The binder covers a patch of the head-tail adaptor protein where strands expose both backbone and side chains, beside a tryptophan and the start of the chain.

Target sequence: MRTGLLRDTIAIYRTEIIQDDFGGTTNHHRLLTTTRANVGYKTGAREVVCDELVYTYQVTFEVWQYVKIQEHTDYIMYKDKKYRVLSVIPVPAQQKKVIETELINE

Starting nanobody: QVQLVESGGGLVQPGGRLRLSCAASGFTFSLAFMQWYRQSPGTERELVAAIEAGGGGTDYGDSVKGRFTISRDNAKTTVYLEMNSLKPEDTATYYCSAAYPTNDYWGRGTQVTVSS

The predicted pose of the binder on its target:
Amino acid sequence: MRTGLLRDTIAIYRTEIIQDDFGGTTNHHRLLTTTRANVGYKTGAREVVCDELVYTYQVTFEVWQYVKIQEHTDYIMYKDKKYRVLSVIPVPAQQKKVIETELINE
Amino acid sequence: QVQLVESGGGLVQPGGRLRLSCAASGFTFSLAFMQWYRQSPGTERELVAAIEAGGGGTDYGDSVKGRFTISRDNAKTTVYLEMNSLKPEDTATYYCSAAYPTNDYWGRGTQVTVSS
């Protein structure tokens, strides 16, 4: 399998709570890695919400099996959009992981 | 400022060997996805090899698989391409590429010529 078919660049970030020397706290977003991915959208994801036709994006990122990513703390940046990680599904036979996500800040 | 500087190209006979290096600076190399591309006059750039930031995942273009090896040294912020069993068809300008964090960066390239 050629990674040239993984044409999209994504960045994986982790949200961490950082405490300063004065007792304050902030959310800090740390870049964990940059990788290439195959990006897919779920078929038939069309919904009517509040009298409007709204596309609810669930996006699948296929990455190499060695990419480390955790549900709940990690998110993906792709084309200036932020995606919450819903699940990480290993596919060892194909040396990949399938990451199901949903768009944040729609 | 991001810089990628390729070296190690040259003239070599068919069946020969070369090792390309790409020295990187200006970004967190250990978190970047690194690639080698090549381009001959009149053609589009083609992927030669890729290596993920952690170094565990690598991939190769079909025409070079088994002959070329990509590697990286995060301490030296350098990615390598070992080229064996070179053919005239491998003649091209070879470019180093980095993806970090969502942008692609390119070096100026190094020429590899395989000829009798």
């Amino acid at each position: 399998m050629r990674t040239g078919l993984l044409r999209d660049t994504i960045a994986i970030y982790r949200t961490e709570i950082i405490q300063d020397d004065f007792g304050g706290t902030t959310n800090h977003h740390r870049l964990l890695t940059t990788t290439r991915a195959n990006v897919g959208y779920k078929t038939g994801a069309r919904e009517v919400v509040c009298d409007e036709l709204v596309y609810t994006y669930q996006v699948t990122f296929e990455v190499w099996q060695y990419v480390k990513i955790q549900e709940h703390t990690d998110y993906i940046m792709y084309k200036d959009k932020k995606y919450r990680v819903l699940s990480v599904i290993p596919v060892p036979a194909q040396q990949k992981k399938v990451i199901e996500t949903e768009l944040i800040n729609e | 400022q991001v810089q990628l500087v390729e070296s190690g190209g040259g003239l070599v006979q068919p069946g020969g060997r070369l090792r390309l290096s790409c020295a990187a600076s200006g970004f967190t190399f250990s978190l970047a996805f690194m690639q080698w591309y090549r381009q001959s006059p009149g053609t589009e750039r083609e992927l030669v090899a890729a290596i993920e930031a952690g170094g565990g995942g690598t991939d190769y273009g079909d025409s070079v698989k088994g002959r070329f090896t990509i590697s990286r040294d995060n301490a030296k912020t350098t990615v390598y391409l070992e080229m064996n069993s070179l053919k005239p068809e491998d003649t091209a300008t070879y470019y180093c590429s980095a993806a970090y964090p969502t942008n692609d960066y390119w070096g100026r390239g190094t020429q590899v010529t395989v000829s009798s």

Every structure and binding effect described here is computed, not measured. Numbering runs sequentially along each chain, without an antibody scheme. Each variant makes its swaps in the incumbent, the best binder so far.

The first variant swaps Q to K at position 35, I to V at 51 and D to S at 104. The old residues, in CDR1, CDR2 and CDR3, only graze target R36, W64 and T9, respectively. The variant is expected to fall far short of the incumbent, and no reliable complex emerges. Added positive charge near target R36 may be unfavorable.

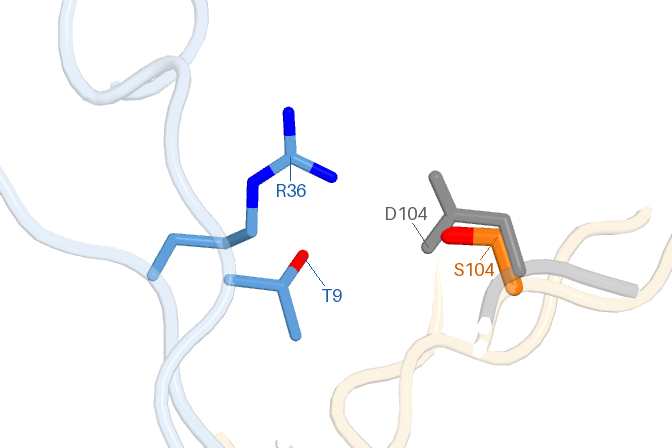
D to S at 104, laid onto the incumbent's pose near target T9 and R36, with the old side chain gray, the new orange and target residues blue. The close-ups each come from a single predicted structure, whose polar contacts are dashed; a bond that most other predictions lack is treated as absent in the text.

Next come L to Y at position 31, D to E at 59 and D to F at 104. Binder L31 rests against target L31 and T33 and pairs backbones with T34, while binder D59 contacts target R2 and hydrogen-bonds to T3. These swaps render predicted binding far weaker. Without a dependable pose, the cause stays open.

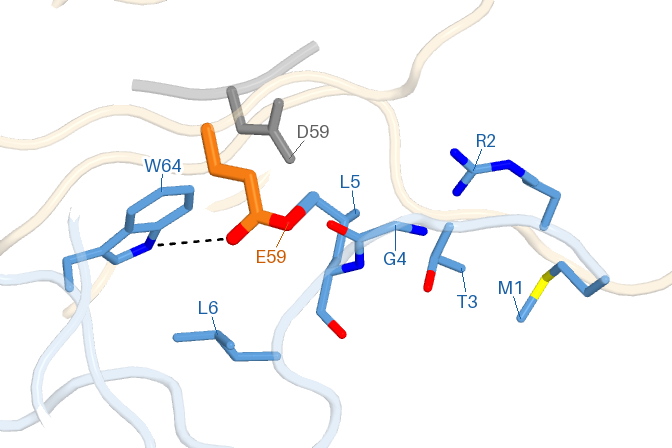
D to E at 59, near target R2, T3 and W64.

Another variant swaps F to E at position 33, G to D at 54 and G to Y at 57. Binder F33 lies against target T35, R36 and W64; position 54 has no lasting contact, and 57 skims target W64 and Y66. This is a far worse binder in the model, with no settled placement. Replacing an aromatic ring with a charge probably sacrifices packing.

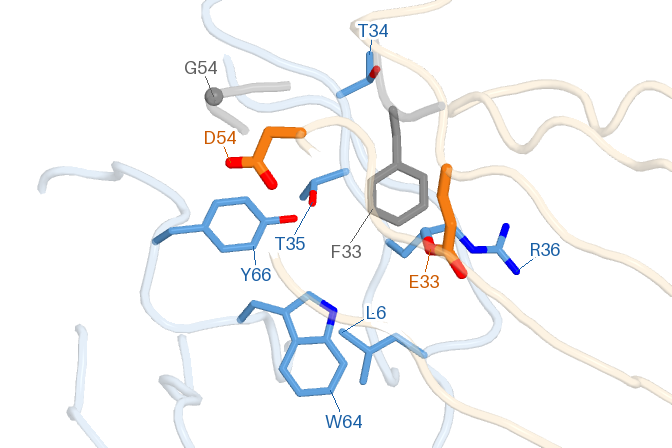
F to E at 33 and G to D at 54, with target T35, R36 and W64.

Consider A to L at position 50 with D to E at 59, where the old residues touch target W64 and the R2–T3 segment, respectively. In predicted standing, the pair greatly underperforms the incumbent. Its pose is uncertain, but both swaps lengthen side chains, so crowding is plausible.

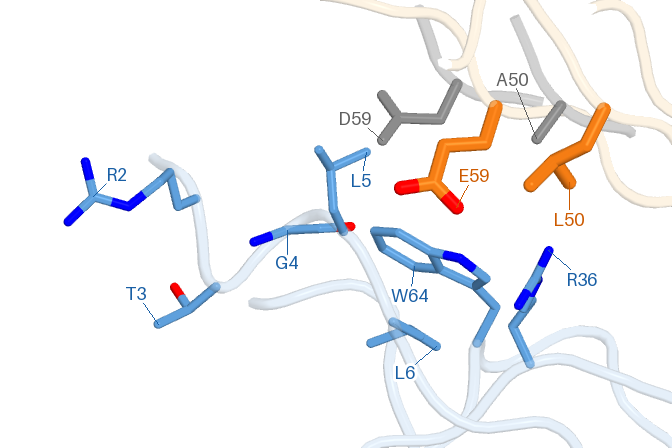
D to E at 59 and A to L at 50, near target T3 and W64.

Now take L to F at position 31, G to N at 56 and D to E at 104. The leucine touches target L31 and T33; the others brush target Y66 and T9. With these in place, modelled binding is worse. Binder F31 keeps the backbone bond but trades target T33 for L32, and binder N56 still only brushes target Y66. Binder E104 gains a hydrogen bond to target T9 and a salt bridge to R36, so the contacts do not readily explain the loss.

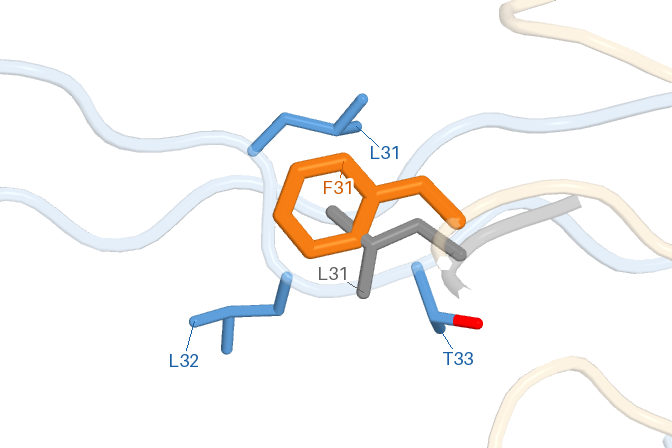
L to F at 31, beside target L31, L32 and T33.

The next swaps are G to M at position 57, which skims target W64 and Y66, and A to H at 99, which sits against target T9. The variant is expected to trail the incumbent badly and has no trustworthy pose. Either site may lack room for the larger residue.

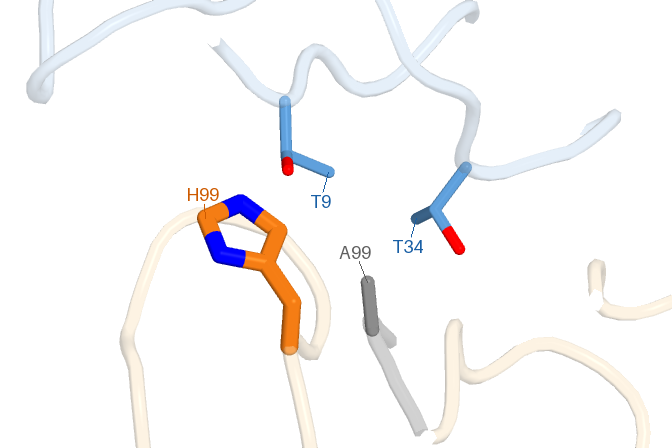
A to H at 99, near target T9 and T34.

D to Q at position 59 accompanies T to Y at 102. The aspartate bonds to target T3, and the threonine lightly touches target T9, A11 and M77. The pair makes the binder far less potent in prediction, with its placement unresolved. Tyrosine may be too bulky here, though neither swap is isolated.

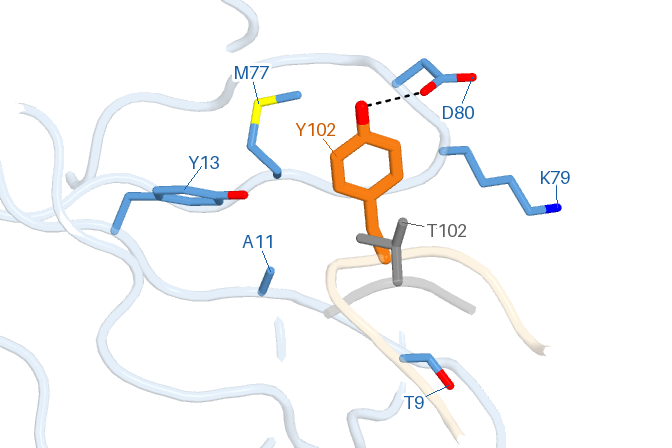
T to Y at 102, near target T9, A11 and M77.

Another variant swaps G to Y at position 56, D to E at 59 and D to H at 104. Of the old residues, only D59 makes firm contact, at target R2 and T3. The computed result is a much worse binder with no clear pose. Every variant with E59 has fared badly, though always alongside other swaps.

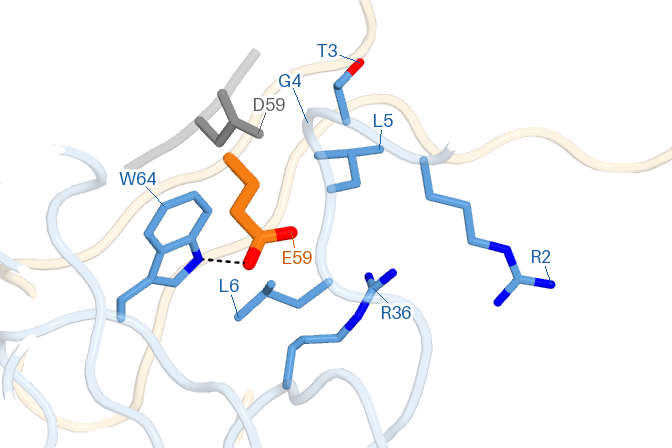
D to E at 59, with target R2, T3 and W64.

Within CDR2 come E to P at position 52, G to I at 57 and T to I at 58. The glutamate leans on target W64, which the other two just reach. This set is predicted to underperform severely and yields no credible complex. Adding proline and removing glycine both restrict the backbone, possibly distorting the loop.

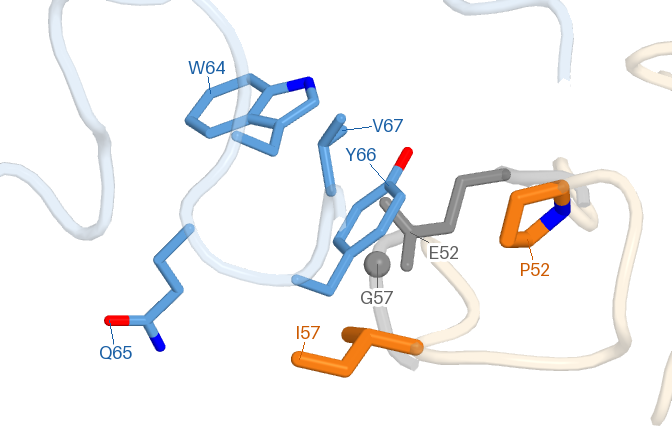
G to I at 57 and E to P at 52, near target W64 and Y66.

F to Y at position 33, E to G at 52 and G to Y at 57 also alter residues bordering target W64. With them, the target is engaged far worse in the model, and no pose is secure. Packing around the tryptophan may be disrupted.

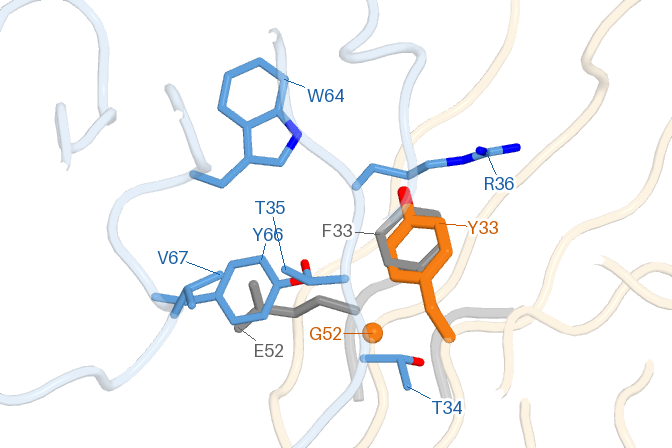
F to Y at 33 and E to G at 52, near target R36 and W64.

Still working from the starting design, a variant swaps G to D at position 56, which grazes target Y66, and P to A at 101, which touches target L31 and bonds through its backbone to T34. It is expected to surpass the incumbent, and both swaps carry forward. Binder D56 now rests against target Y66, while binder A101 keeps the backbone bond without the packing. Binder E52 gains a hydrogen bond to target T35. Closer contact with the tyrosine or a freer CDR3 could explain the gain.

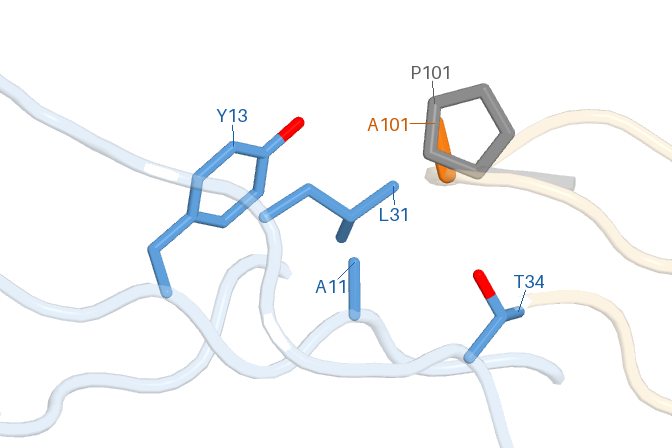
P to A at 101, near target L31 and T34.

The new incumbent receives L to M at position 31, F to M at 33 and D to W at 59. The leucine holds target L31 and T34, and the other two both meet target W64. Predicted potency drops sharply, leaving no convincing pose. Flexible methionines may replace the original shapes poorly, or tryptophan may crowd its site.

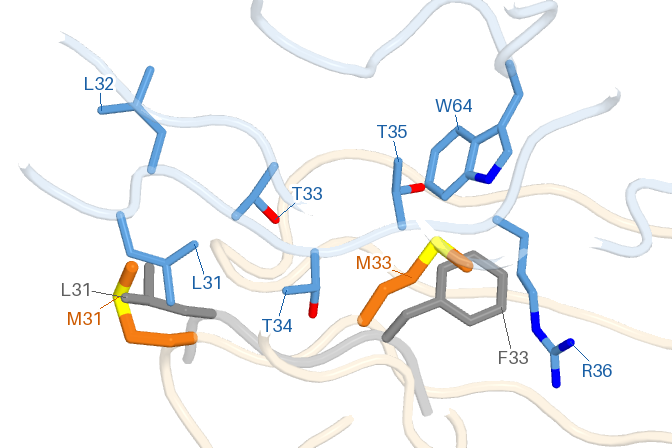
F to M at 33 and L to M at 31, with target L31, R36 and W64.

L to M at position 31 returns with I to F at 51 and D to S at 56. The old residues contact target L31 and T34, W64 (faintly) and Y66, respectively. This is a far poorer binder by prediction, and its placement is too uncertain for contacts to explain why.

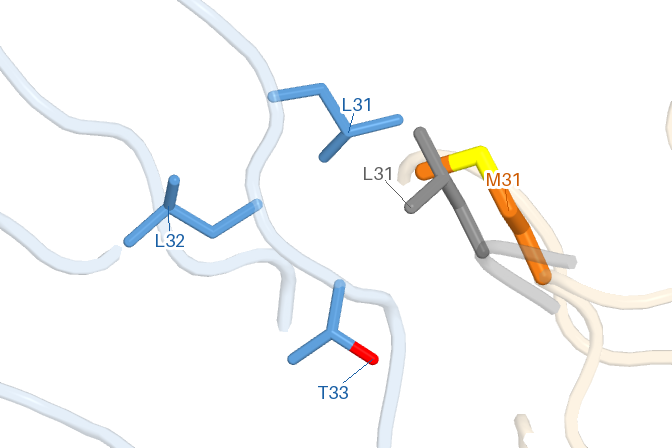
L to M at 31, beside target L31, L32 and T33.

Next are E to H at position 52, A to G at 99 and Y to Q at 100, replacing residues that touch target T35 and W64, T9, and L31, respectively. The set stands far below the incumbent in computed binding, without a reliable pose. The smaller CDR3 residues may give up useful packing.

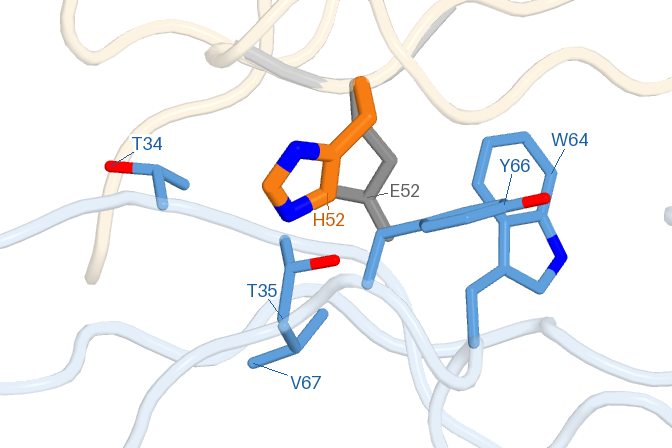
E to H at 52, laid onto the incumbent's pose near target T35 and W64.

Now come D to L at position 56, D to A at 59 and T to I at 102. The old residues meet target Y66; R2, T3 and W64; and M77, respectively. With these swaps, modelled binding is far better, and the variant becomes the incumbent.

Binder L56 stays against target Y66, and binder I102 reaches target D80 as well as M77. Binder A59 gives up the bond to target T3 and nestles against M1 and W64, while binder T58 pairs backbones with target M1. Binder F33 adds target L6, binder D104 forms a salt bridge with target R36, and binder E52 loses its bond to target T35. Nonpolar side chains probably suit these aromatic and methionine surfaces, and alanine may let the target's first residue approach, but no single swap can take the credit.

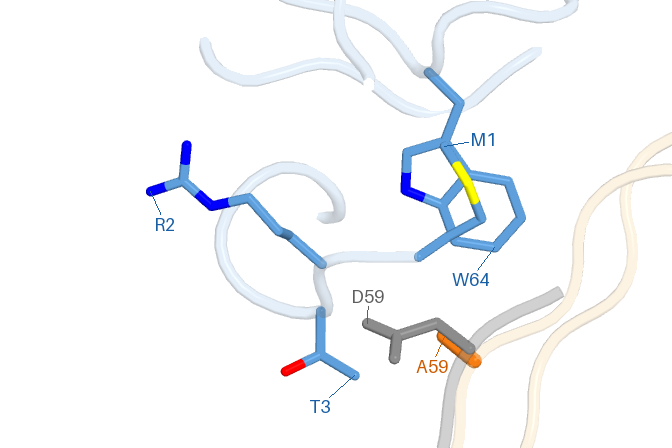
D to A at 59, with target M1, R2, T3 and W64.

The following variant swaps A to R at position 101, whose backbone bonds to target T34, and D to N at 104, which bonds to target T9 and pairs with R36. It is expected to fall far short of the incumbent. The bond to target T34 survives, and binder N104 hydrogen-bonds to target T9 and R36, but the salt bridge and the backbone bond to target M1 disappear. A more positive CDR3 probably suits the target's arginine less well.

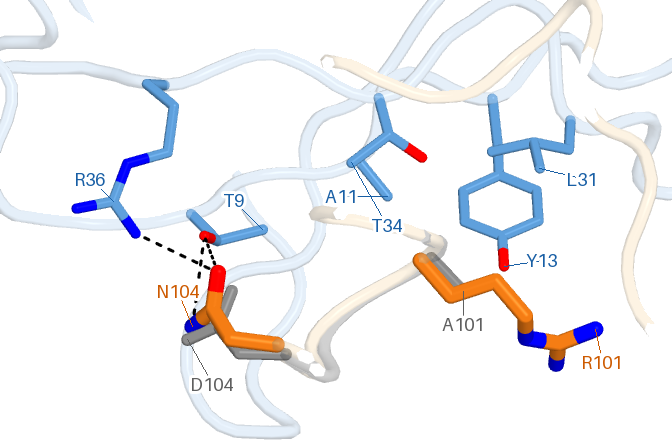
A to R at 101 and D to N at 104, near target T9, T34 and R36.

Consider F to Y at position 33, A to D at 59 and N to H at 103. The first two share target W64 and touch L6 and M1, respectively; the asparagine grazes target T9. The swaps render predicted binding much weaker. Binder Y33 and D59 hydrogen-bond to the target backbone around T3 and G4, but both leave W64. Binder H103 makes no steady contact, and the contacts with target M1 and Y66 are lost. The new polar bonds apparently cannot repay the rearranged packing.

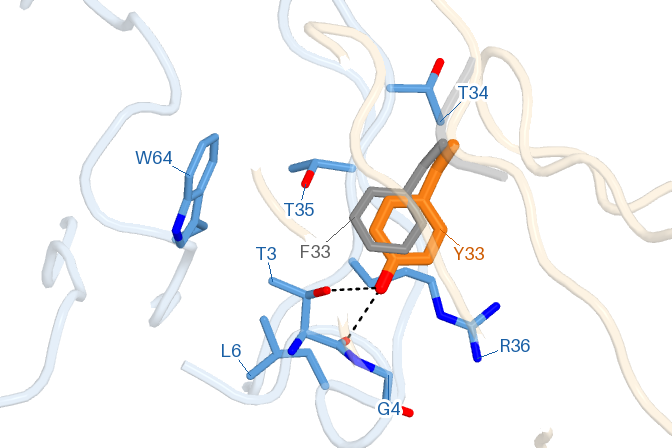
F to Y at 33, with target T3, G4, L6 and W64.

Another variant swaps L to N at position 31, A to V at 101 and D to G at 104. The first two bond through their backbones to target T34, and the aspartate holds target T9 and R36. It is a far worse binder in the model, with no dependable pose. Losing the leucine's packing and the salt bridge may both contribute.

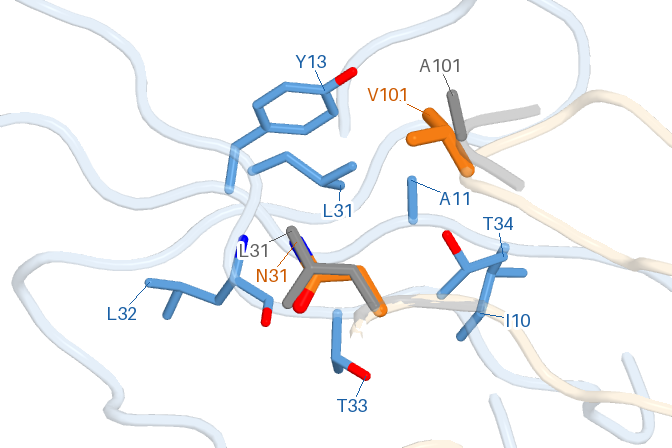
A to V at 101 and L to N at 31, laid onto the incumbent's pose near target L31 and T34.

G to Y at position 57 comes with A to D at 59. The glycine skims target M1, W64 and Y66, and the alanine contacts M1 and W64. The pair is predicted to underperform the incumbent by a wide margin. Binder Y57 lies against target W64 and Y66, and binder D59 against target T3 and W64. However, binder F33, L56 and T58 lose target L6, Y66 and M1, respectively, suggesting that the new contacts displace better ones.

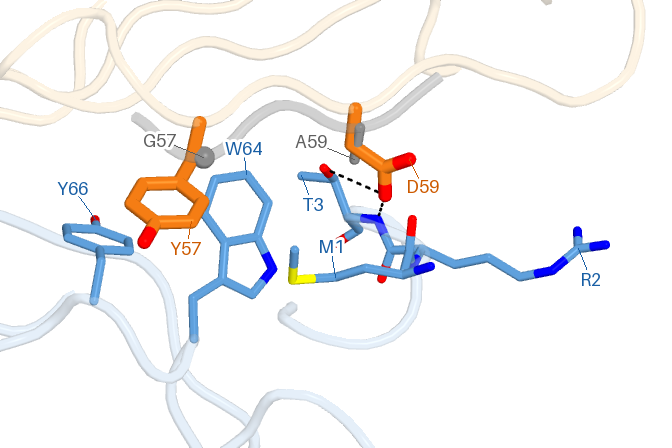
A to D at 59 and G to Y at 57, near target M1, W64 and Y66.

The best design overall carries G to L at position 56, D to A at 59, P to A at 101 and T to I at 102. It is predicted to bind far better than the start, with a confidently modelled interface.

Final sequence: QVQLVESGGGLVQPGGRLRLSCAASGFTFSLAFMQWYRQSPGTERELVAAIEAGGLGTAYGDSVKGRFTISRDNAKTTVYLEMNSLKPEDTATYYCSAAYAINDYWGRGTQVTVSS

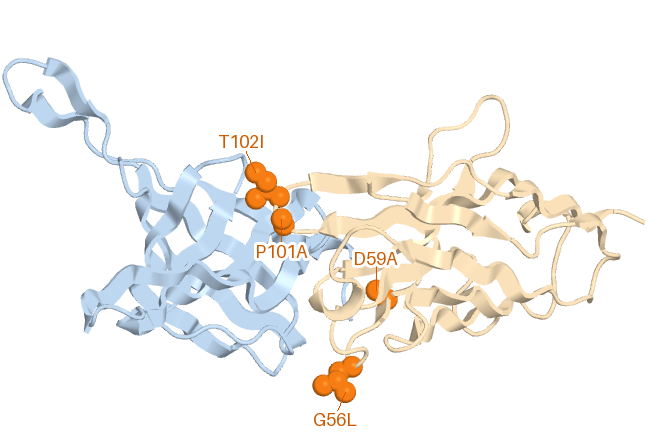
The final complex, with the target pale blue, the binder pale orange and side chains that differ from the start as orange spheres.

The predictions favor a binder that surrounds target W64 with a phenylalanine at 33, a glutamate at 52 and a small alanine at 59, leaving position 58 to pair backbones with target M1. They favor nonpolar side chains at 56 and 102, against target Y66 and M77. Along the strands, binder L31 and A101 bond through their backbones to target T34, binder L31 and Y100 cover target L31, and binder A99 fits against target T9. An aspartate at 104 complements target R36.

The predictions disfavor added bulk at 50, 57 and 59, replacement of binder L31 or F33, and a more positive CDR3. Because the swaps always come in groups, each of these preferences remains an inference.